Target: Tat (twin-arginine translocation) pathway signal sequence, from Verrucomicrobiota.

Target sequence: MHDPDDFIPDALEETPEASTVKNLNRRDWLKMSSLGALAAAGGGAGMYYYSQMPLLNFDGRYARATNYHPPVIHSLVMIANQIVDKPYKWGGGHQQLFDNGFDCSGSISHILYRTGLLTRPLNSKGFATYGMPGAGRYVSIFVKPGSHVFMSVCGLRFDTSGTQTGEGPRWRSTARSSAGFTNRHPNGL

Starting minibinder sequence: MSEKMKTALDRWFIPVQGLLTTDNEDDKADLKEIEKAYEKAAKSGSSKDFLAFLAAVHKAGERPEQ

Co-folded model of the target and the binder:
Amino acid sequence: MHDPDDFIPDALEETPEASTVKNLNRRDWLKMSSLGALAAAGGGAGMYYYSQMPLLNFDGRYARATNYHPPVIHSLVMIANQIVDKPYKWGGGHQQLFDNGFDCSGSISHILYRTGLLTRPLNSKGFATYGMPGAGRYVSIFVKPGSHVFMSVCGLRFDTSGTQTGEGPRWRSTARSSAGFTNRHPNGL
Amino acid sequence: MSEKMKTALDRWFIPVQGLLTTDNEDDKADLKEIEKAYEKAAKSGSSKDFLAFLAAVHKAGERPEQ
Repeated sequence: MHDPDDFIPDALEETPEASTVKNLNRRDWLKMSSLGALAAAGGGAGMYYYSQMPLLNFDGRYARATNYHPPVIHSLVMIANQIVDKPYKWGGGHQQLFDNGFDCSGSISHILYRTGLLTRPLNSKGFATYGMPGAGRYVSIFVKPGSHVFMSVCGLRFDTSGTQTGEGPRWRSTARSSAGFTNRHPNGL
Repeated sequence: MSEKMKTALDRWFIPVQGLLTTDNEDDKADLKEIEKAYEKAAKSGSSKDFLAFLAAVHKAGERPEQ
């Protein structure tokens, strides 16, 4: 039995362009996706039908964008995959683009810089004014200035904080508390 | 215990969390209610609690945008 990939609902013959979805009221996003899932009542497949937030494929270590994601998300994910095994390193990723380890803001700066969404490394305080306020359709950067920064990318969390000491930056399929964070997102994402 | 449902719960909650992590007090209140339903579904792993989580998300979606 294949996973549901061989039955991706036809209604998710993707939104043709990433920008059309970002004009929707975020409350409408919550309503439409949950309503679709409730209407499907018989299982999780309905959630995919009404979700307008396409999820990354995830194998437990690496993420993969699909044909529902714009090219910039493919680039972001490929670059992030290159650092998912690096250790945590205080100050890592700020003075060197290619570092042996990363801190929270350094890992995100590295990815955004290489993707073309950032022009210089930022610390957590710098991310508090990065890009646009609020969640993006594809990328949301959770900022607690002076403390921590992590991002969500299409249903996955990219975060140096996890369940084991010294893990460093990883894709994580589990949520964490967002208390004390605010959101920023790259323009257009 | 449904491992697929636990995975779906987390993958669904992450973007919802992003949309409601703001300085707005109504958003904070809605997120707290969704978090309660999320935690219950995560603990129980039941389809009933997963549907209650989706209902909490839907209820938050009914609030007029400010």

All structures and binding effects here were computed and would need confirming by experiment.

## Variant 1: W12T+Q17K

W12T+Q17K was predicted to hurt binding, so the starting design remained the current lead. Binder Trp12 had rested against target Ser33 and Ser34, while Gln17 had hydrogen-bonded to the target's Arg176 backbone. The variant could not be placed reliably, and neither mutation could be singled out.

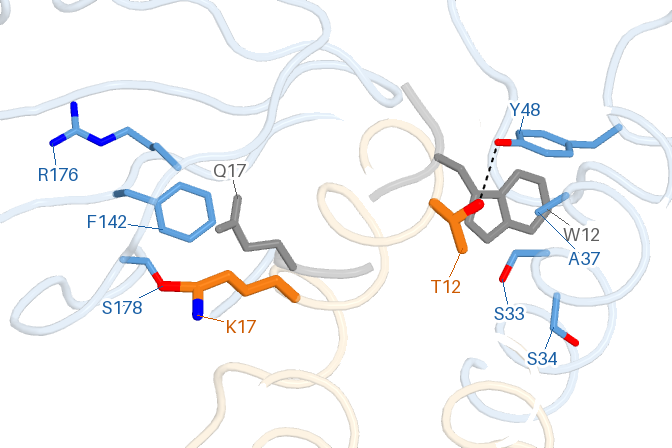
W12T+Q17K near target Ser33, Ser34 and Arg176, with old side chains gray, new ones orange and target residues blue. These views use one predicted model apiece and draw its polar contacts as dashes; the text goes by what most predictions agree on, which may be fewer bonds.

## Variant 2: H58Y

The computed change in binding for H58Y was negligible, and it was not kept. In the binder's third helix, either ring lay against target Lys31 and Leu35, with a backbone hydrogen bond to Ser34.

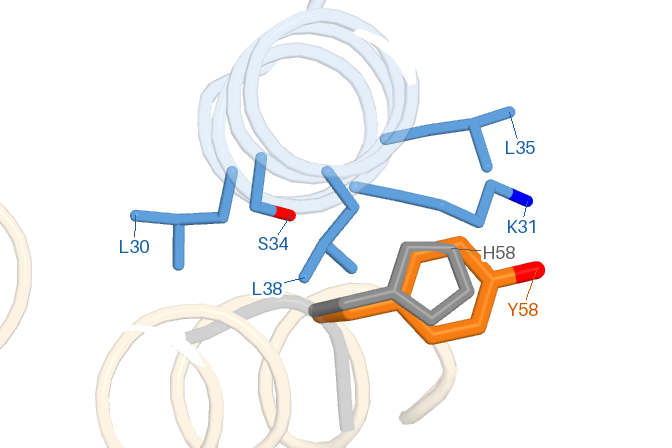
H58Y beside target Lys31, Ser34 and Leu35.

## Variant 3: L19D+L20S+V57F

The binder bearing L19D+L20S+V57F was predicted to stick far worse than the current lead. All three original side chains had touched target Leu30. Polar replacements and a bulky ring may have disrupted this hydrophobic cluster, though no dependable pose emerged.

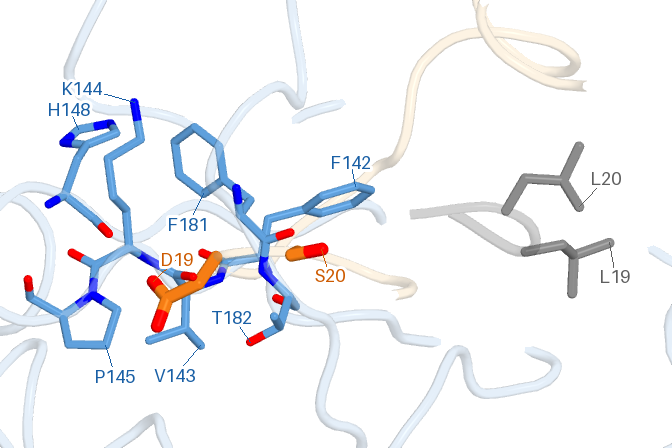
L19D+L20S laid onto the earlier design's pose, with target Phe142, Phe181 and Thr182.

## Variant 4: P15M

After P15M, the binder showed a large gain in predicted affinity and became the current lead. Pro15, in its first helix, had only grazed the target, whereas methionine reached target Trp29, Leu55, Cys154 and Gly155. The longer side chain probably filled a hydrophobic hollow, and removing proline may also have steadied the helix.

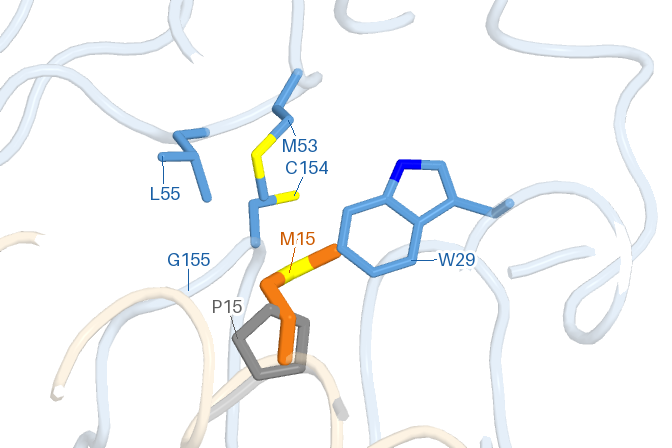
P15M among target Trp29, Leu55, Cys154 and Gly155.

## Variant 5: H58Y

With Met15 in place, H58Y left predicted affinity about level and was not kept. Tyrosine preserved the contacts with target Lys31, Ser34 and Leu35, giving up Leu38 at no evident cost.

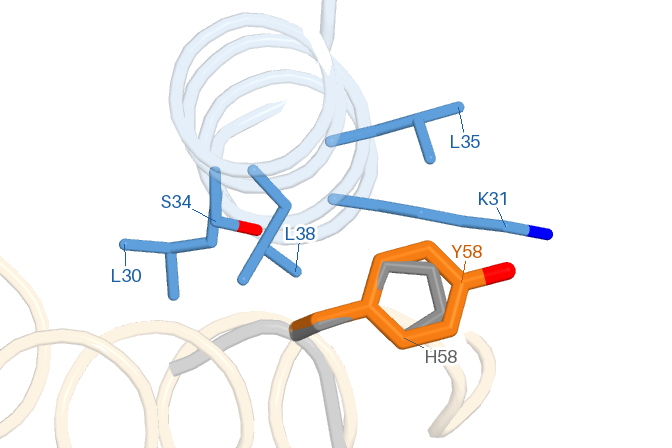
H58Y with target Lys31, Leu35 and Leu38.

## Variant 6: R11H+R63F+E65L

R11H+R63F+E65L seemed, in the model, to weaken binding. Binder His11 lacked arginine's hydrogen bonds to the backbone of target Leu56 and Gly155, and Leu65 lost the salt bridge to target Arg26. These losses may have outweighed any relief from removing binder Arg63 from beside the similarly charged target Arg27.

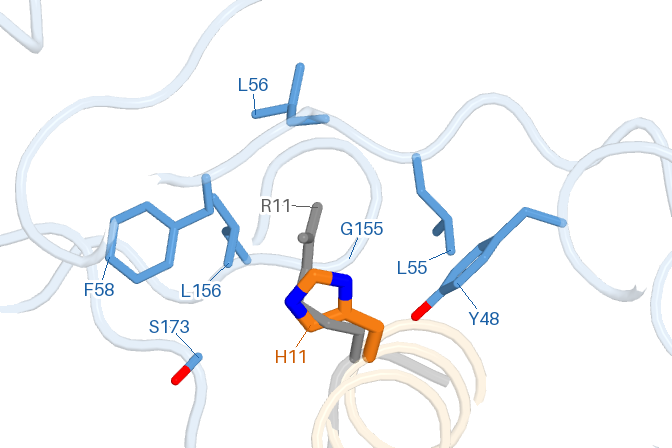
R11H near target Leu56, Gly155 and Leu156.

## Variant 7: L20N+L54I

Computed binding increased with L20N+L54I, and both were carried forward. Binder loop residue 20 traded contact with target Leu30 for a backbone hydrogen bond to Asn183. In the third helix, Ile54 touched target Ser34 and Ala37 as well as Leu38, suggesting a snugger fit. Either mutation could have supplied the gain.

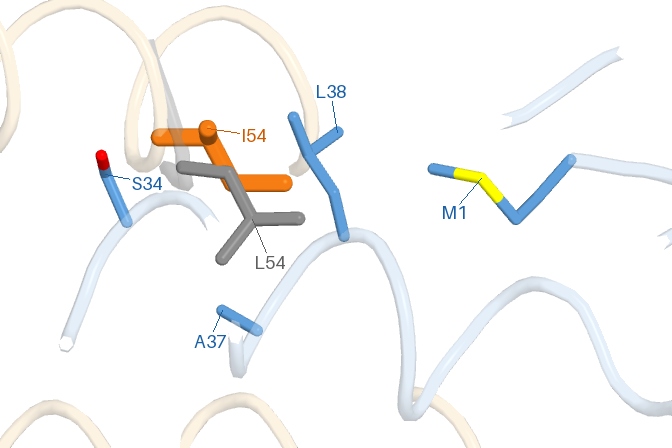
L54I against target Ser34, Ala37 and Leu38.

## Variant 8: H58Y

With H58Y added, the binder was expected to hold the target far less well than the current lead. Here binder His58 had hydrogen-bonded through its side chain to target Ser34, while tyrosine merely leaned on Lys31 and Ser34. That bond, absent from the earlier leads, may explain why the same swap now mattered.

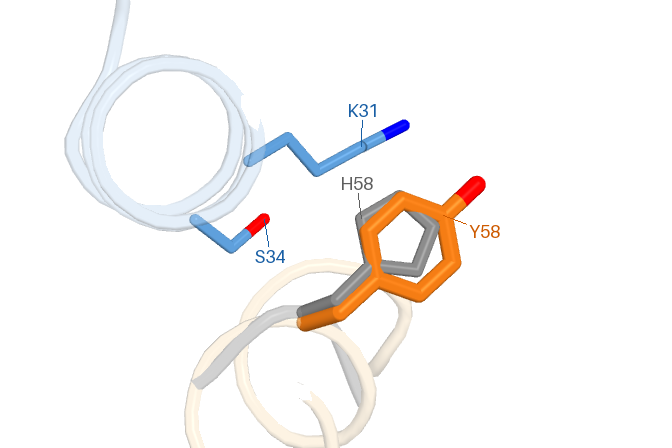
H58Y beside target Lys31 and Ser34.

## Variant 9: N20L+H58Y

After N20L+H58Y, modelled affinity fell below that of the current lead. Binder Leu20 returned to target Leu30 and gave up the bond to Asn183, while Tyr58 again lacked the hydrogen bond to target Ser34. The drop was milder than with H58Y alone, which these contacts did not explain.

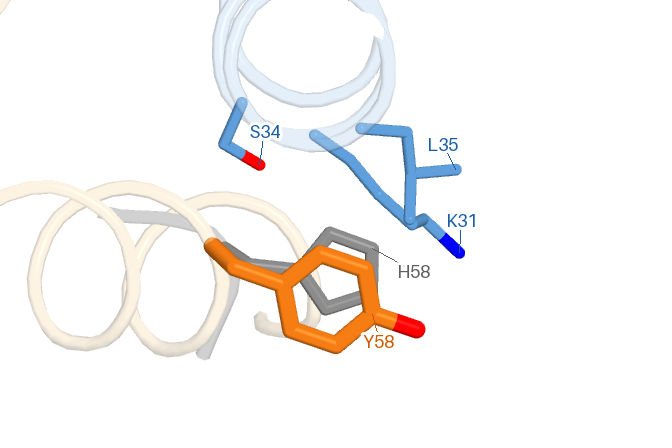
H58Y with target Lys31, Ser34 and Leu35.

## Variant 10: R11Q+I14A+D23S

R11Q+I14A+D23S gave a large loss in predicted affinity, with no trustworthy pose. Binder Arg11 and Ile14 had both covered target Gly155, Leu156 and Ser173, whereas Asp23 had only brushed target Thr182. Shortening the first two was the likelier cause.

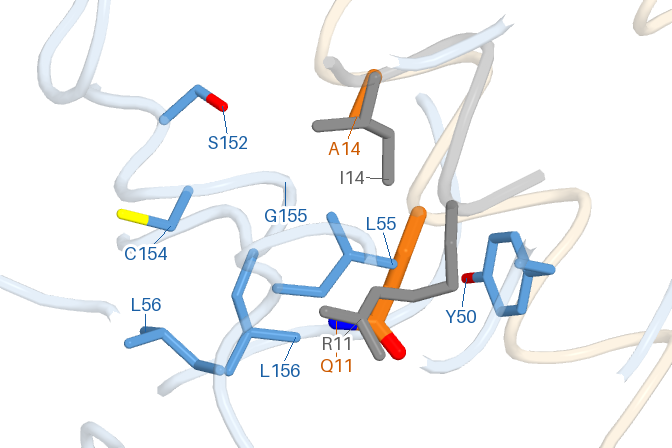
R11Q+I14A near target Leu56, Gly155 and Leu156.

## Variant 11: W12T+H58Y

W12T+H58Y was predicted to impair binding. Binder Trp12 had spanned target Ser33, Gly36, Ala37, Pro54 and Leu55, a surface the small threonine hardly reached. Binder Tyr58 touched target Lys31 and Leu35 without bonding to Ser34. Still, the pair fared less badly than H58Y alone, so the lost tryptophan contacts were not clearly to blame.

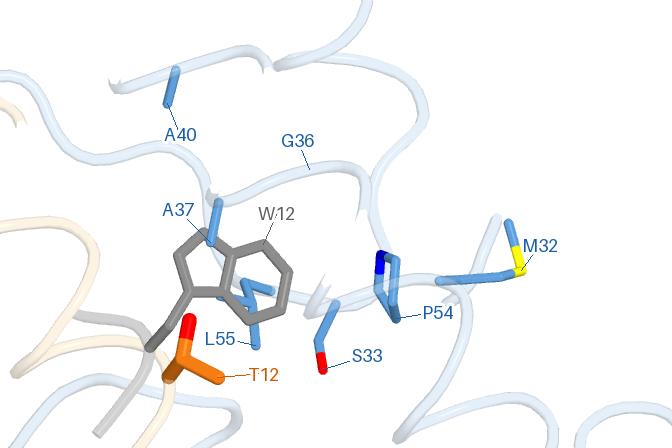
W12T near target Ser33, Ala37, Pro54 and Leu55.

## Variant 12: I14M+D27Y+L31S

The computed change for I14M+D27Y+L31S was a steep decrease in binding. Binder Met14 retained isoleucine's contacts, but Tyr27, in the second helix, lost the salt bridges to target Arg26 and Arg27, a plausible cause. Binder Leu31 had scarcely met the target, so serine there may have acted through the fold.

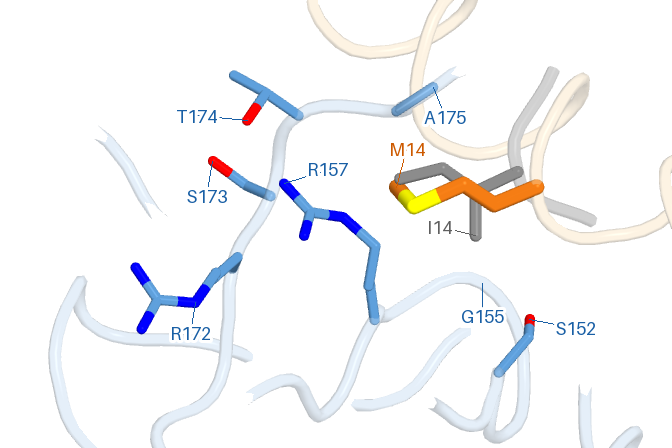
I14M among target Gly155, Arg157 and Ala175.

## Variant 13: I54T+G61D

The binder carrying I54T+G61D was predicted to attach far more weakly than the current lead. Its smaller, polar Thr54 kept target Ala37 but lost Ser34 and Leu38. Binder Asp61 gained a hydrogen bond to the target's Lys31 backbone, yet put a charge against hydrophobic Leu30. Either could have been costly.

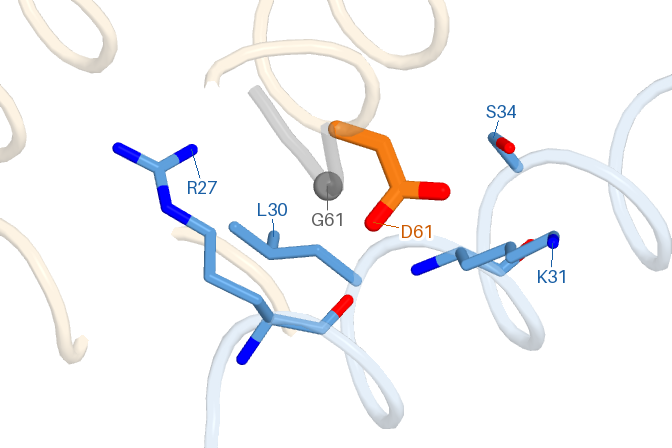
G61D beside target Leu30 and Lys31.

## Variant 14: L31E+A60L

After L31E+A60L, expected affinity dropped far below the current lead's. Binder Ala60 had made a backbone hydrogen bond to target Arg27, which the bulkier leucine only pressed against, and binder Glu31 found no stable partner. Hydrogen bonds to target Ala135, Ser140 and Asn183 also disappeared, suggesting a wider shift.

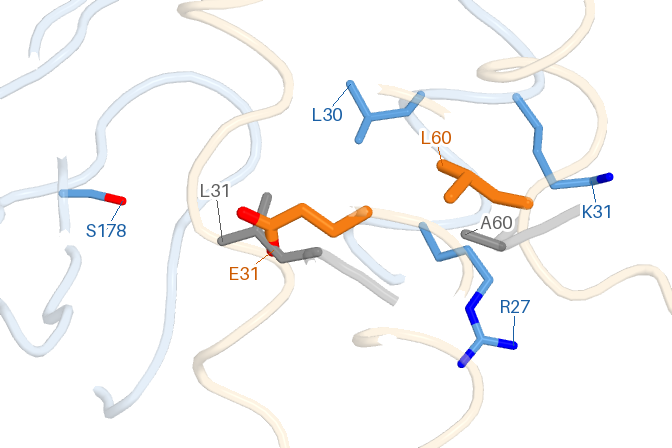
L31E+A60L with target Arg27, Leu30 and Ser178.

## Variant 15: Y38V

Y38V produced a large predicted affinity loss. Tyr38, in the binder's second helix, had only skimmed target Ala175, and valine made no steady contact, so direct interactions explained little. The ring may have braced the first helix, where Met15 lost target Trp29 and Leu19 lost target Leu30.

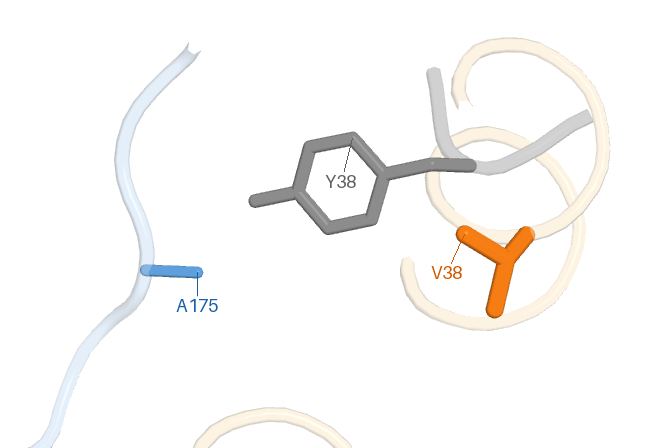
Y38V near target Ala175.

## Variant 16: W12T+N20L+H58Y

W12T+N20L+H58Y was predicted to help binding and became the current lead. Binder Thr12 touched target Ser33, Tyr58 lay against target Lys31 and Leu35, and Leu20 this time kept the backbone bond to target Asn183. Elsewhere, binder Lys4, Met15 and Glu65 picked up target Ala40, Pro54 and Asn25, respectively. H58Y had lost ground alone and with either partner, so the mutations appeared interdependent, for reasons the contacts left unclear.

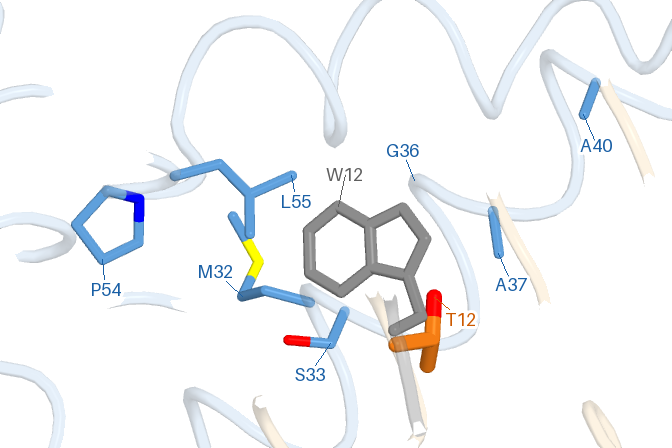
W12T with target Ser33, Ala40 and Pro54.

## Variant 17: R11Q+I14L

Computed binding decreased sharply with R11Q+I14L. Binder Gln11 still bonded to the target's Leu56 backbone but lost the Gly155 bond and contact with Leu156 and Ser173. Binder Leu14 packed much like isoleucine but lacked its backbone bond to target Ser152. Reduced reach and altered branching may both have contributed.

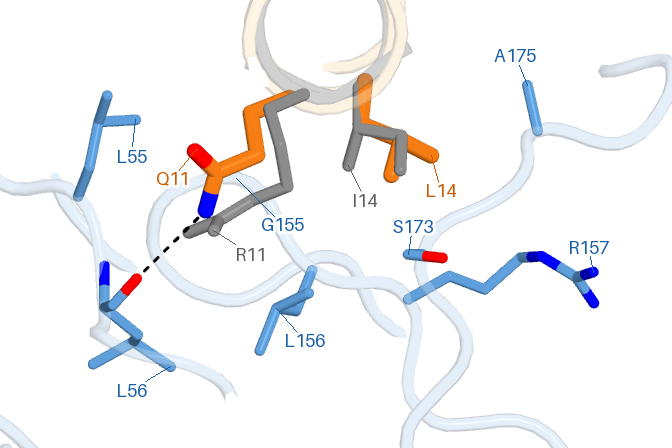
R11Q+I14L near target Leu56, Gly155, Leu156 and Ser173.

## Best design and target preferences

Variant 16 was the best design, with predicted binding far above the start. It carried W12T+P15M+L54I+H58Y, position 20 having returned to leucine.

Final sequence: MSEKMKTALDRTFIMVQGLLTTDNEDDKADLKEIEKAYEKAAKSGSSKDFLAFIAAVYKAGERPEQ

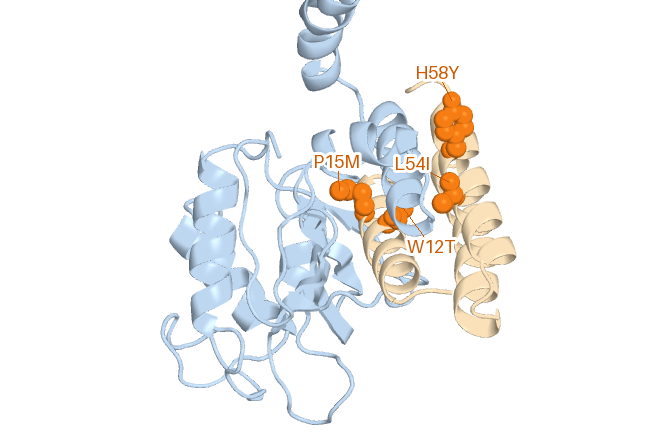
The final complex, with the target pale blue, the binder pale orange and side chains differing from the start as orange spheres.

The predictions favored a long hydrophobic side chain at binder position 15, facing target Leu55, Cys154 and Gly155; methionine there was the only gain traced to one mutation. Nearby, they favored keeping binder Arg11 to bond with the target backbone and Ile14 to cover the target's loops. Along the target helix, the better designs offered hydrophobic Leu19, Val57 and Ile54 to target Leu30 through Leu38, and acidic Asp27, Asp30 and Glu65 to target Arg26 and Arg27. These preferences rested on contacts and combined mutations.

The predictions disfavored shrinking binder Tyr38, as well as combinations that shortened Arg11, removed salt bridges, replaced Leu31 with a polar residue or put charge against target Leu30. Binder positions 12, 20 and 58 depended on context and were best judged together.